The target is a DUF6275 family protein from Weissella confusa.

Target sequence: MDAQKFINKAKRHIEYKTDVYEDDQFVVWQSKFLQNNKALISWIGTGMILVDGVERNVDYVEATYDVDKDEFYFDWYAKEANEAVKL

Starting minibinder: MSLEEQEAALREKYAALLKWKTKMIKEKNPEQKPLMEAFIEELRRAGMPPEEVEKKAAEMRAGKKQVLKDNLADLRKFNQERLEEALEEARRNH

The predicted pose of the binder on its target:
């Protein structure tokens, strides 16, 4: 899929799932492999999705377009902890 | 409040929003590296030739600055568009 078309469709679905406006979403990275599109997308502010009726905070999503199946996959991630150390 | 005062308040509001959103995007930027490296490893596991993996990894690493730059440019564009919409609404209602 065209890279801009892929990103536009992914952002639209993310807004539907999380209520985070497309304008507040940004691409962390994107690439192609074997004609499939893949991108890591994040957003400004808090994102929430429903998992079996339970709200879960989400911070990133890995979006994939599978050209052979004509399907999108969304793998949702949440940051559990943050630490900075000198060793 | 005069229209001039309303427009000044709107410009100040959207300038503050742009500053805050810029800070948020930049703060998330360092968190990318482990996720990018995990994707590169997936390409290896999927059987992409090693030379092609290294070329793609170099492109992705070199492209991070441009991706951030593009994200900030989009943010400025959207912020300006929202400001112009707010200014038009204030003028219509005055």
């Amino acid at each position: 899929m065209d890279a801009q078309k892929f990103i536009n469709k992914a952002k639209r679905h993310i807004e539907y799932k999380t209520d985070v406006y497309e304008d507040d979403q940004f691409v962390v990275w994107q690439s192609k492999f074997l004609q499939n599109n893949k991108a890591l997308i994040s957003w400004i502010g808090t994102g929430m999705i429903l998992v079996d009726g339970v709200e879960r905070n989400v911070d990133y999503v890995e979006a994939t377009y599978d050209v052979d199946k004509d399907e999108f996959y969304f793998d949702w991630y949440a940051k559990e902890a943050n630490e900075a150390v000198k060793l | 409040m005069s229209l001039e005062e309303q427009e000044a308040a709107l410009r100040e509001k959207y300038a503050a929003l742009l500053k805050w959103k810029t800070k948020m995007i930049k703060e998330k930027n360092p968190e990318q590296k482990p996720l990018m490296e995990a994707f590169i490893e997936e390409l290896r596991r999927a059987g992409m030739p090693p030379e092609e993996v290294e070329k793609k990894a170099a492109e992705m690493r070199a492209g991070k600055k441009q991706v951030l730059k593009d994200n900030l440019a989009d943010l400025r564009k959207f912020n300006q568009e929202r400001l112009e919409e707010a200014l038009e609404e204030a003028r219509r209602n005055h």

Every structure and binding outcome here comes from computation rather than experiment.

Given I25→V + K28→R + L35→P in the binder, the model expects greatly diminished binding. V25 keeps isoleucine's contacts with target F26 and I44. R28 gains a salt bridge to target D59 but gives up lysine's contacts with F26 and S42. P35 loses leucine's hold on target L40 and Y60, and the pose shifts. Proline lacks a backbone amide hydrogen and may distort the first helix, though its share of the loss is not isolated. The starting design remains the reference.

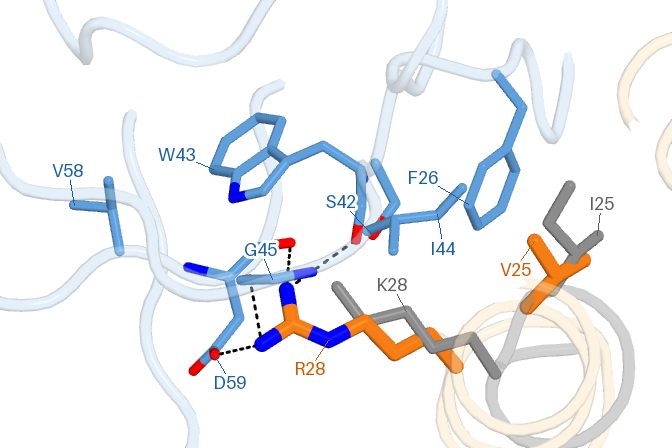
K28→R and I25→V near target F26, S42, I44 and D59, with old side chains in gray, new ones in orange and target residues in blue. Only one of the repeated predictions is pictured each time, with dashes for its possible hydrogen bonds; the text counts only contacts that most of the models share.

The I25→T + E31→Q + L43→R variant is compared with the reference, and its predicted binding is far worse. No reliable pose emerges. In the reference, binder I25 lies against target F26 and I44, L43 against target F33, and E31 pairs with target K79. Making two hydrophobic contacts polar while removing a salt bridge plausibly costs too much at once.

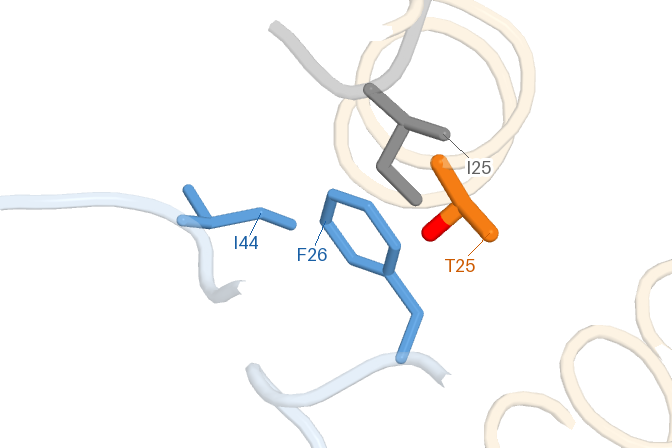
I25→T beside target F26 and I44.

On a quick assessment, I25→M + K28→Q + N71→S seems to hurt predicted binding. Q28 reproduces lysine's contacts, but M25 retains only target F26 and loses I44. Binder N71 rests on target F26 and hydrogen-bonds to the V27 backbone, whereas serine, apparently too short, only grazes them.

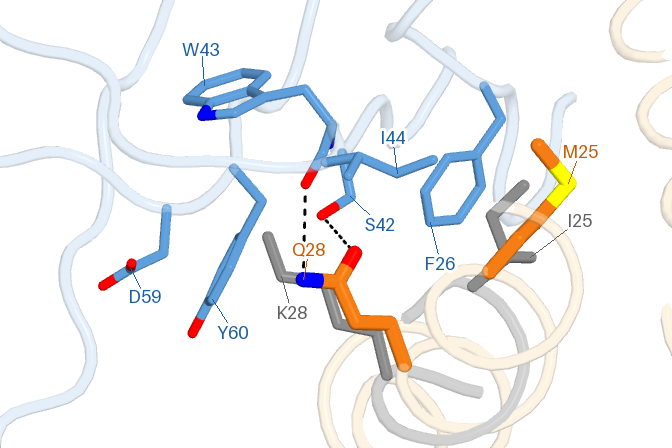
K28→Q and I25→M near target F26, S42, W43 and I44.

The F39→R + A46→T + M60→L variant shows sharply reduced binding in the model. Its placement on the target is uncertain. Binder F39 and M60 both lean on target W29 in the reference, and A46 touches target F33. Arginine at 39 would put a positive charge beside target K38, and leucine at 60 has less reach than methionine, so either could unsettle the packing around the tryptophan.

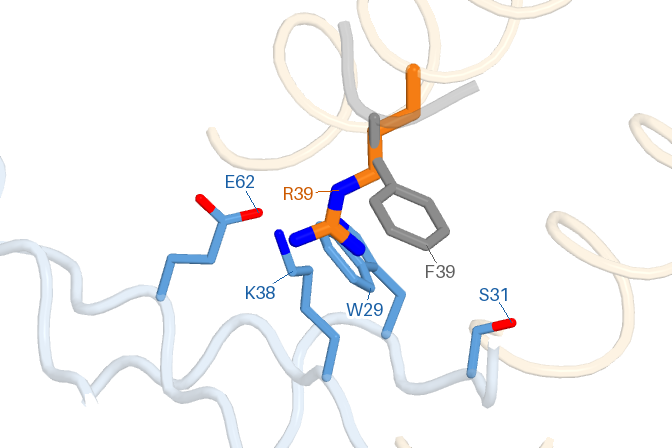
F39→R near target W29, S31 and K38, with the variant laid onto the earlier design's pose.

With L35→K + F78→K, the model expects diminished binding. Locally both changes look reasonable: K35 keeps leucine's contacts with target L40 and Y60 and reaches Y77, while K78 forms a salt bridge with target D23, which phenylalanine could only rest against. The pose shifts, however, and hydrogen bonds from binder K28 to target S42 and from binder E31 to target Y60 disappear. The reference stays unchanged.

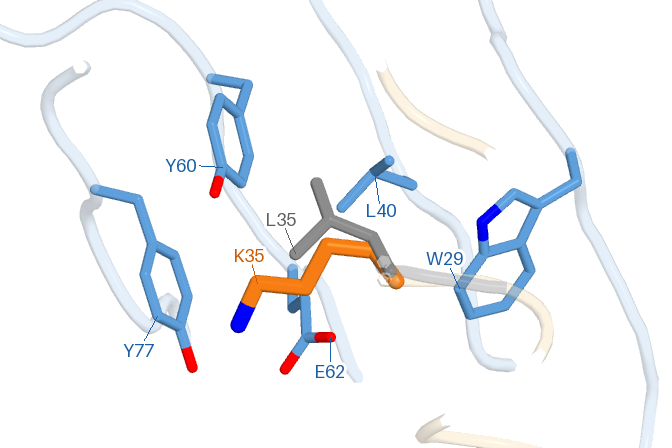
L35→K among target W29, L40, Y60, E62 and Y77.

Set against the reference, L35→K + V67→L + F78→K is predicted to bind better. It differs from the previous round's variant only at binder position 67, so leucine accounts for the reversal, at least alongside these lysines. Valine hardly reaches target V27 and V28, but leucine, a carbon longer, settles against V27 and W29. K35 now also hydrogen-bonds to target Y77, and K78 again pairs with target D23. The same two hydrogen bonds are missing as in the previous round, so neither appears essential. All three changes pass into the new reference.

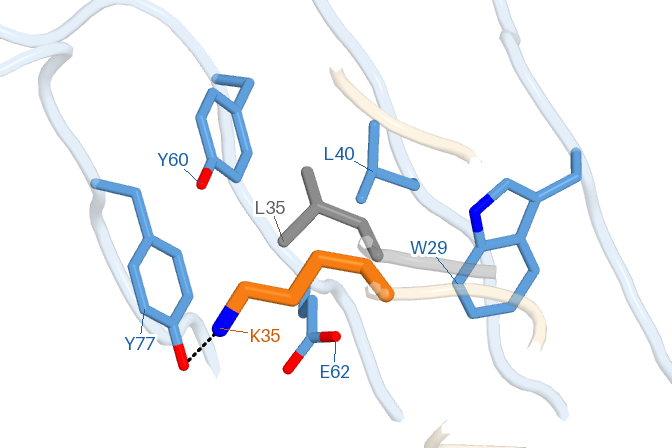
L35→K with target L40, Y60, Y77 and their neighbors W29 and E62.

A brief look at E52→R + L75→F suggests much weaker predicted binding. The model cannot place this variant with confidence. Binder E52 has no lasting contact with the target and L75 only brushes target I44, so the contacts do not explain the loss. A charge reversal and a bulkier ring might disturb the binder's second helix.

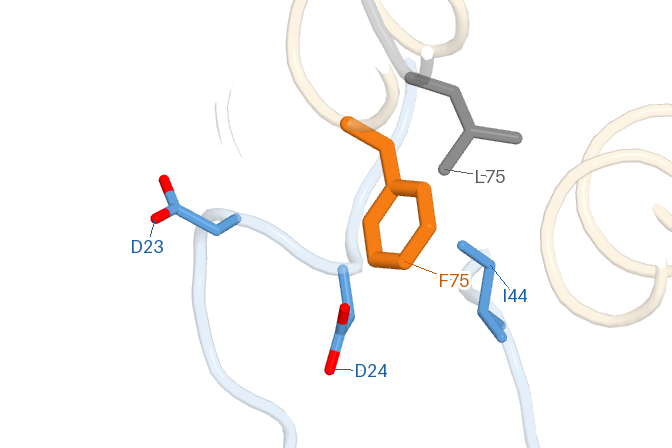
L75→F near target D23, D24 and I44, with the variant laid onto the earlier design's pose.

The K28→S + L67→I + K78→L variant displays greatly reduced computed binding. Again there is no dependable pose. In the reference, binder K28 lies along target F26 and hydrogen-bonds to the backbone of W43 and G45, a span that serine is unlikely to cover. Leucine at 78 cannot form the salt bridge to target D23, and isoleucine reshapes the contact with target V27 and W29.

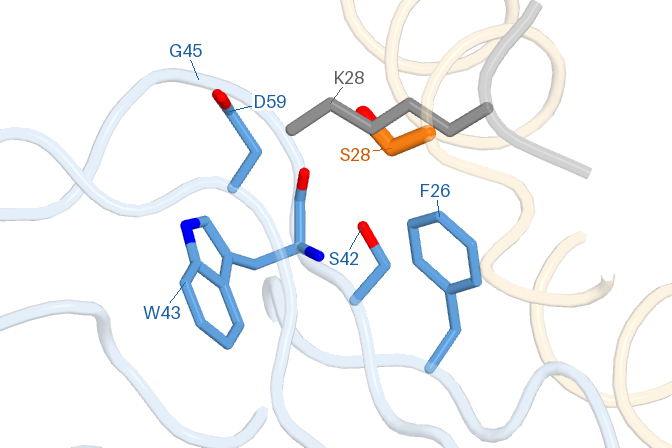
K28→S near target F26, W43 and G45, with the variant laid onto the earlier design's pose.

For K35→A + L67→N, the expectation is diminished binding. Alanine abandons lysine's contacts with target L40, Y60 and Y77, and asparagine merely skims target V27 through Q30, where leucine sat firmly. Both changes withdraw nonpolar surface from the target's exposed strands, the likely cause.

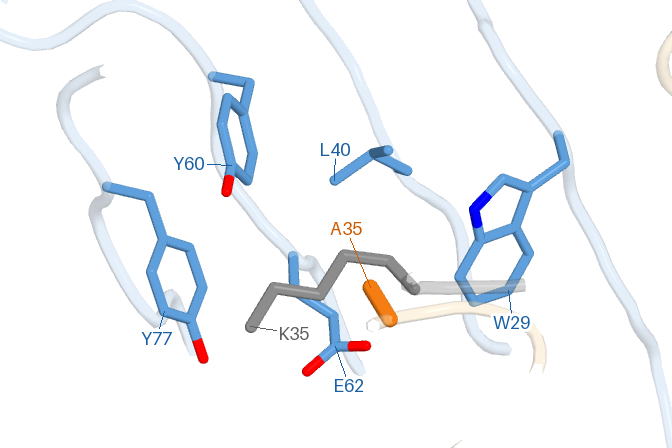
K35→A facing target W29, L40, Y60, E62 and Y77.

When P30→A + A46→K is weighed against the reference, its predicted binding is judged better. Neither binder position holds a steady contact with the target in either design. Elsewhere, binder K35 trades its hydrogen bond to target Y77 for a salt bridge to target E62. Removing proline may let the first helix settle differently, but the effect seems indirect and cannot be assigned to one change. Both are carried into the new reference.

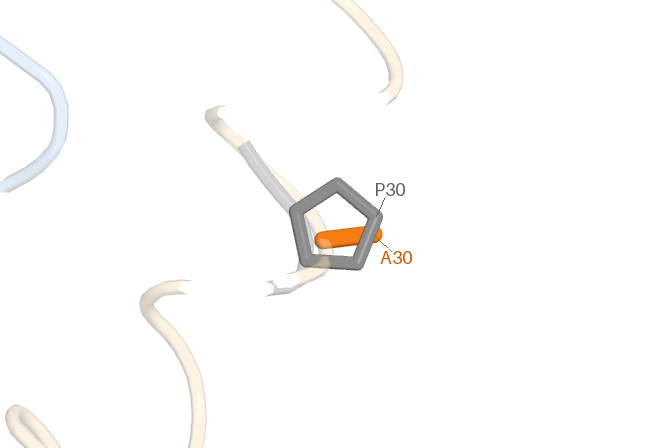
P30→A, with no target residue close enough to be drawn.

At a glance, F39→L + E52→G + R82→K seems neutral for predicted binding. L39 stays on target W29 and exchanges phenylalanine's contacts with S31 and K38 for one with F33, suggesting that another hydrophobic residue can serve here. Binder E52 and R82 have only glancing contacts to lose, at target F33 and at D23 and D24, respectively. The reference is retained.

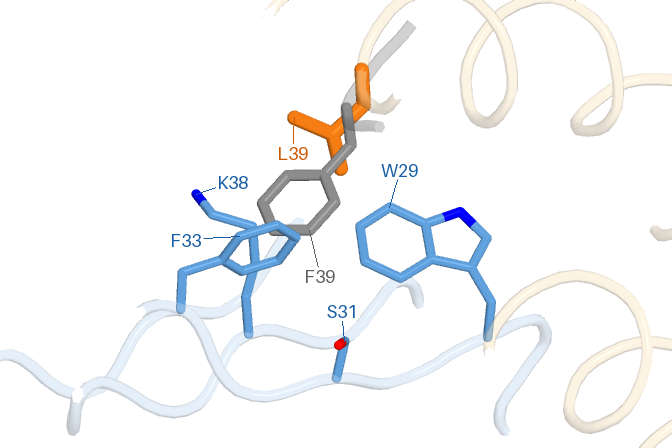
F39→L among target W29, S31, F33 and K38.

The K35→Y + M36→I + R82→N variant shows much poorer binding in the prediction. Binder K35 runs past target W29, L40, Y60 and Y77 and pairs its charge with E62, whereas the rigid, uncharged tyrosine only grazes Y77. I36 still touches target W29, although binder F39 loses it, and position 82 has little contact to give up. The loss at 35 is the most apparent explanation.

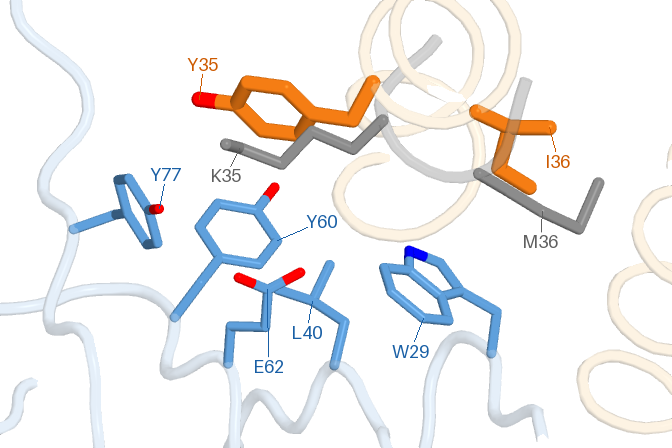
K35→Y and M36→I near target W29, L40, Y60, E62 and Y77.

Given K21→P + M36→L + L67→I, the model anticipates weaker binding. L36 keeps target W29, and I67 keeps V27 and W29. P21, however, largely loses lysine's contact with target I44, and binder Q32 loses a backbone hydrogen bond to target W29. Proline within the helix is a reasonable suspect, though a subtler misfit at 36 or 67 remains possible.

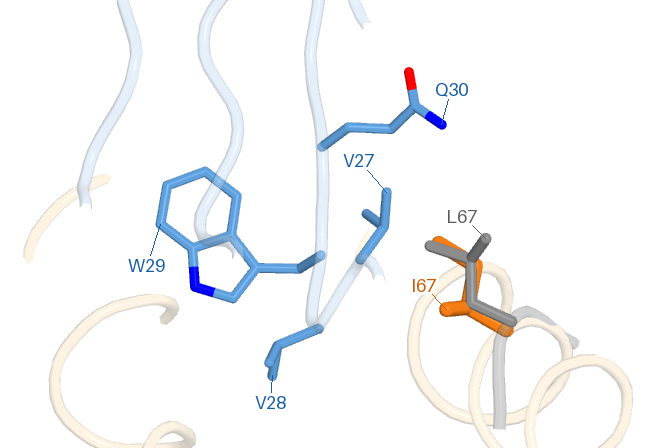
L67→I against target V27, V28, W29 and Q30.

The L67→V + K78→M variant is compared with the reference and comes out far worse in predicted binding. Valine makes no lasting contact where leucine met target V27 and W29. Methionine cannot pair with target D23 and instead lies against target R12 and Y16, in a different pose. Losing both holds together probably frees the second helix from its site.

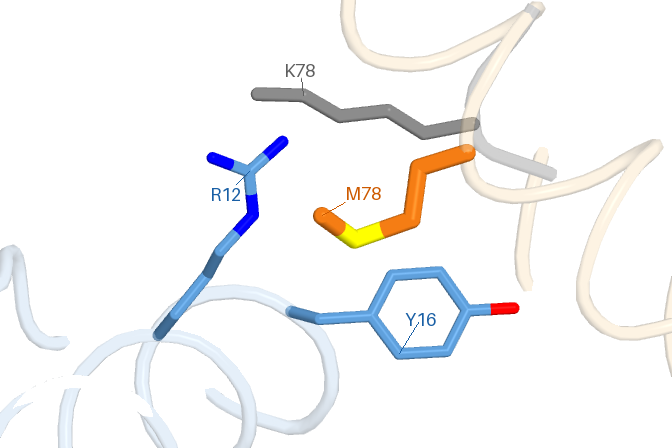
K78→M near target R12 and Y16, with the old binder laid onto the new pose.

A quick reading of A15→K + L67→N + D74→Q points to weaker predicted binding. Binder positions 15 and 74 have no steady target contact before or after, which directs suspicion to 67. Asparagine hydrogen-bonds to the backbone of target V28, but this seems a poor exchange for leucine's hydrophobic contact with V27 and W29.

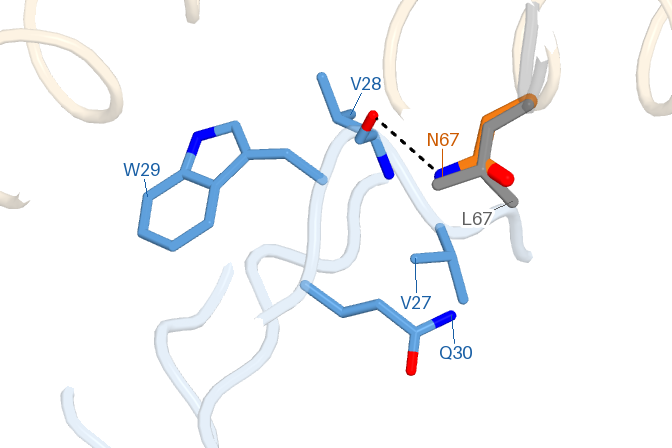
L67→N beside target V27, V28, W29 and Q30.

The N29→M + L67→F variant shows greatly reduced modelled binding. M29 lies on target F26 and V28, where asparagine only brushed V28, and F67 adds target Q30 to leucine's contacts. Yet binder Q32 loses its backbone hydrogen bond to target W29, and binder K64 loses contact with the same tryptophan. The larger side chains may crowd their neighbors.

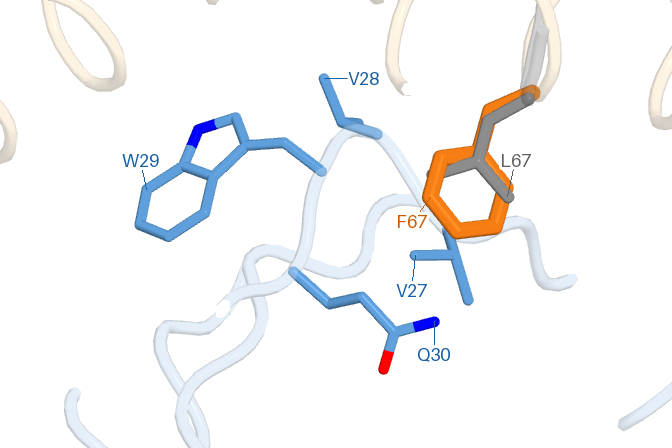
L67→F against target V27, V28, W29 and Q30.

The best design overall is the reference from round ten, carrying P30→A + L35→K + A46→K + V67→L + F78→K. It has a confidently modelled interface and is predicted to bind far better than the start.

Final minibinder: MSLEEQEAALREKYAALLKWKTKMIKEKNAEQKPKMEAFIEELRRKGMPPEEVEKKAAEMRAGKKQLLKDNLADLRKKNQERLEEALEEARRNH

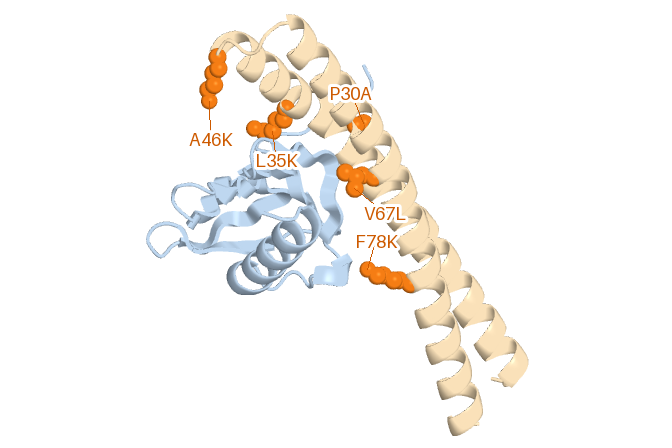
The whole final complex, with the target in pale blue, the binder in pale orange and side chains that differ from the start as orange spheres.

The predictions favor a binder that covers the exposed strand around target W29 with well-fitted, largely nonpolar side chains. Binder M36, F39, M60, K64 and L67 all gather on that tryptophan. Leucine at 67 has the clearest support: valine appears too short, and no variant with asparagine, isoleucine or phenylalanine matches its reference, although each carries other changes. Position 39 appears to accept phenylalanine or leucine. On either side, binder W20, K21 and I25 cover target I44, and binder M48 covers target F33.

The favored polar residues combine reach with a suitable partner. Binder K35 lays its carbon chain over target L40, Y60 and Y77 and ends at E62, while binder K78 pairs with target D23 and binder E31 with target K79. Binder K28 and N71 each rest on target F26 while hydrogen-bonding to the target's backbone. As far as combined changes allow a conclusion, the predictions disfavor new prolines in the first helix, short side chains at 28, 35 or 71, aromatic rings at 35 or 67, an uncharged residue in place of K78, and polar replacements for the hydrophobic contacts at 25, 39 and 67.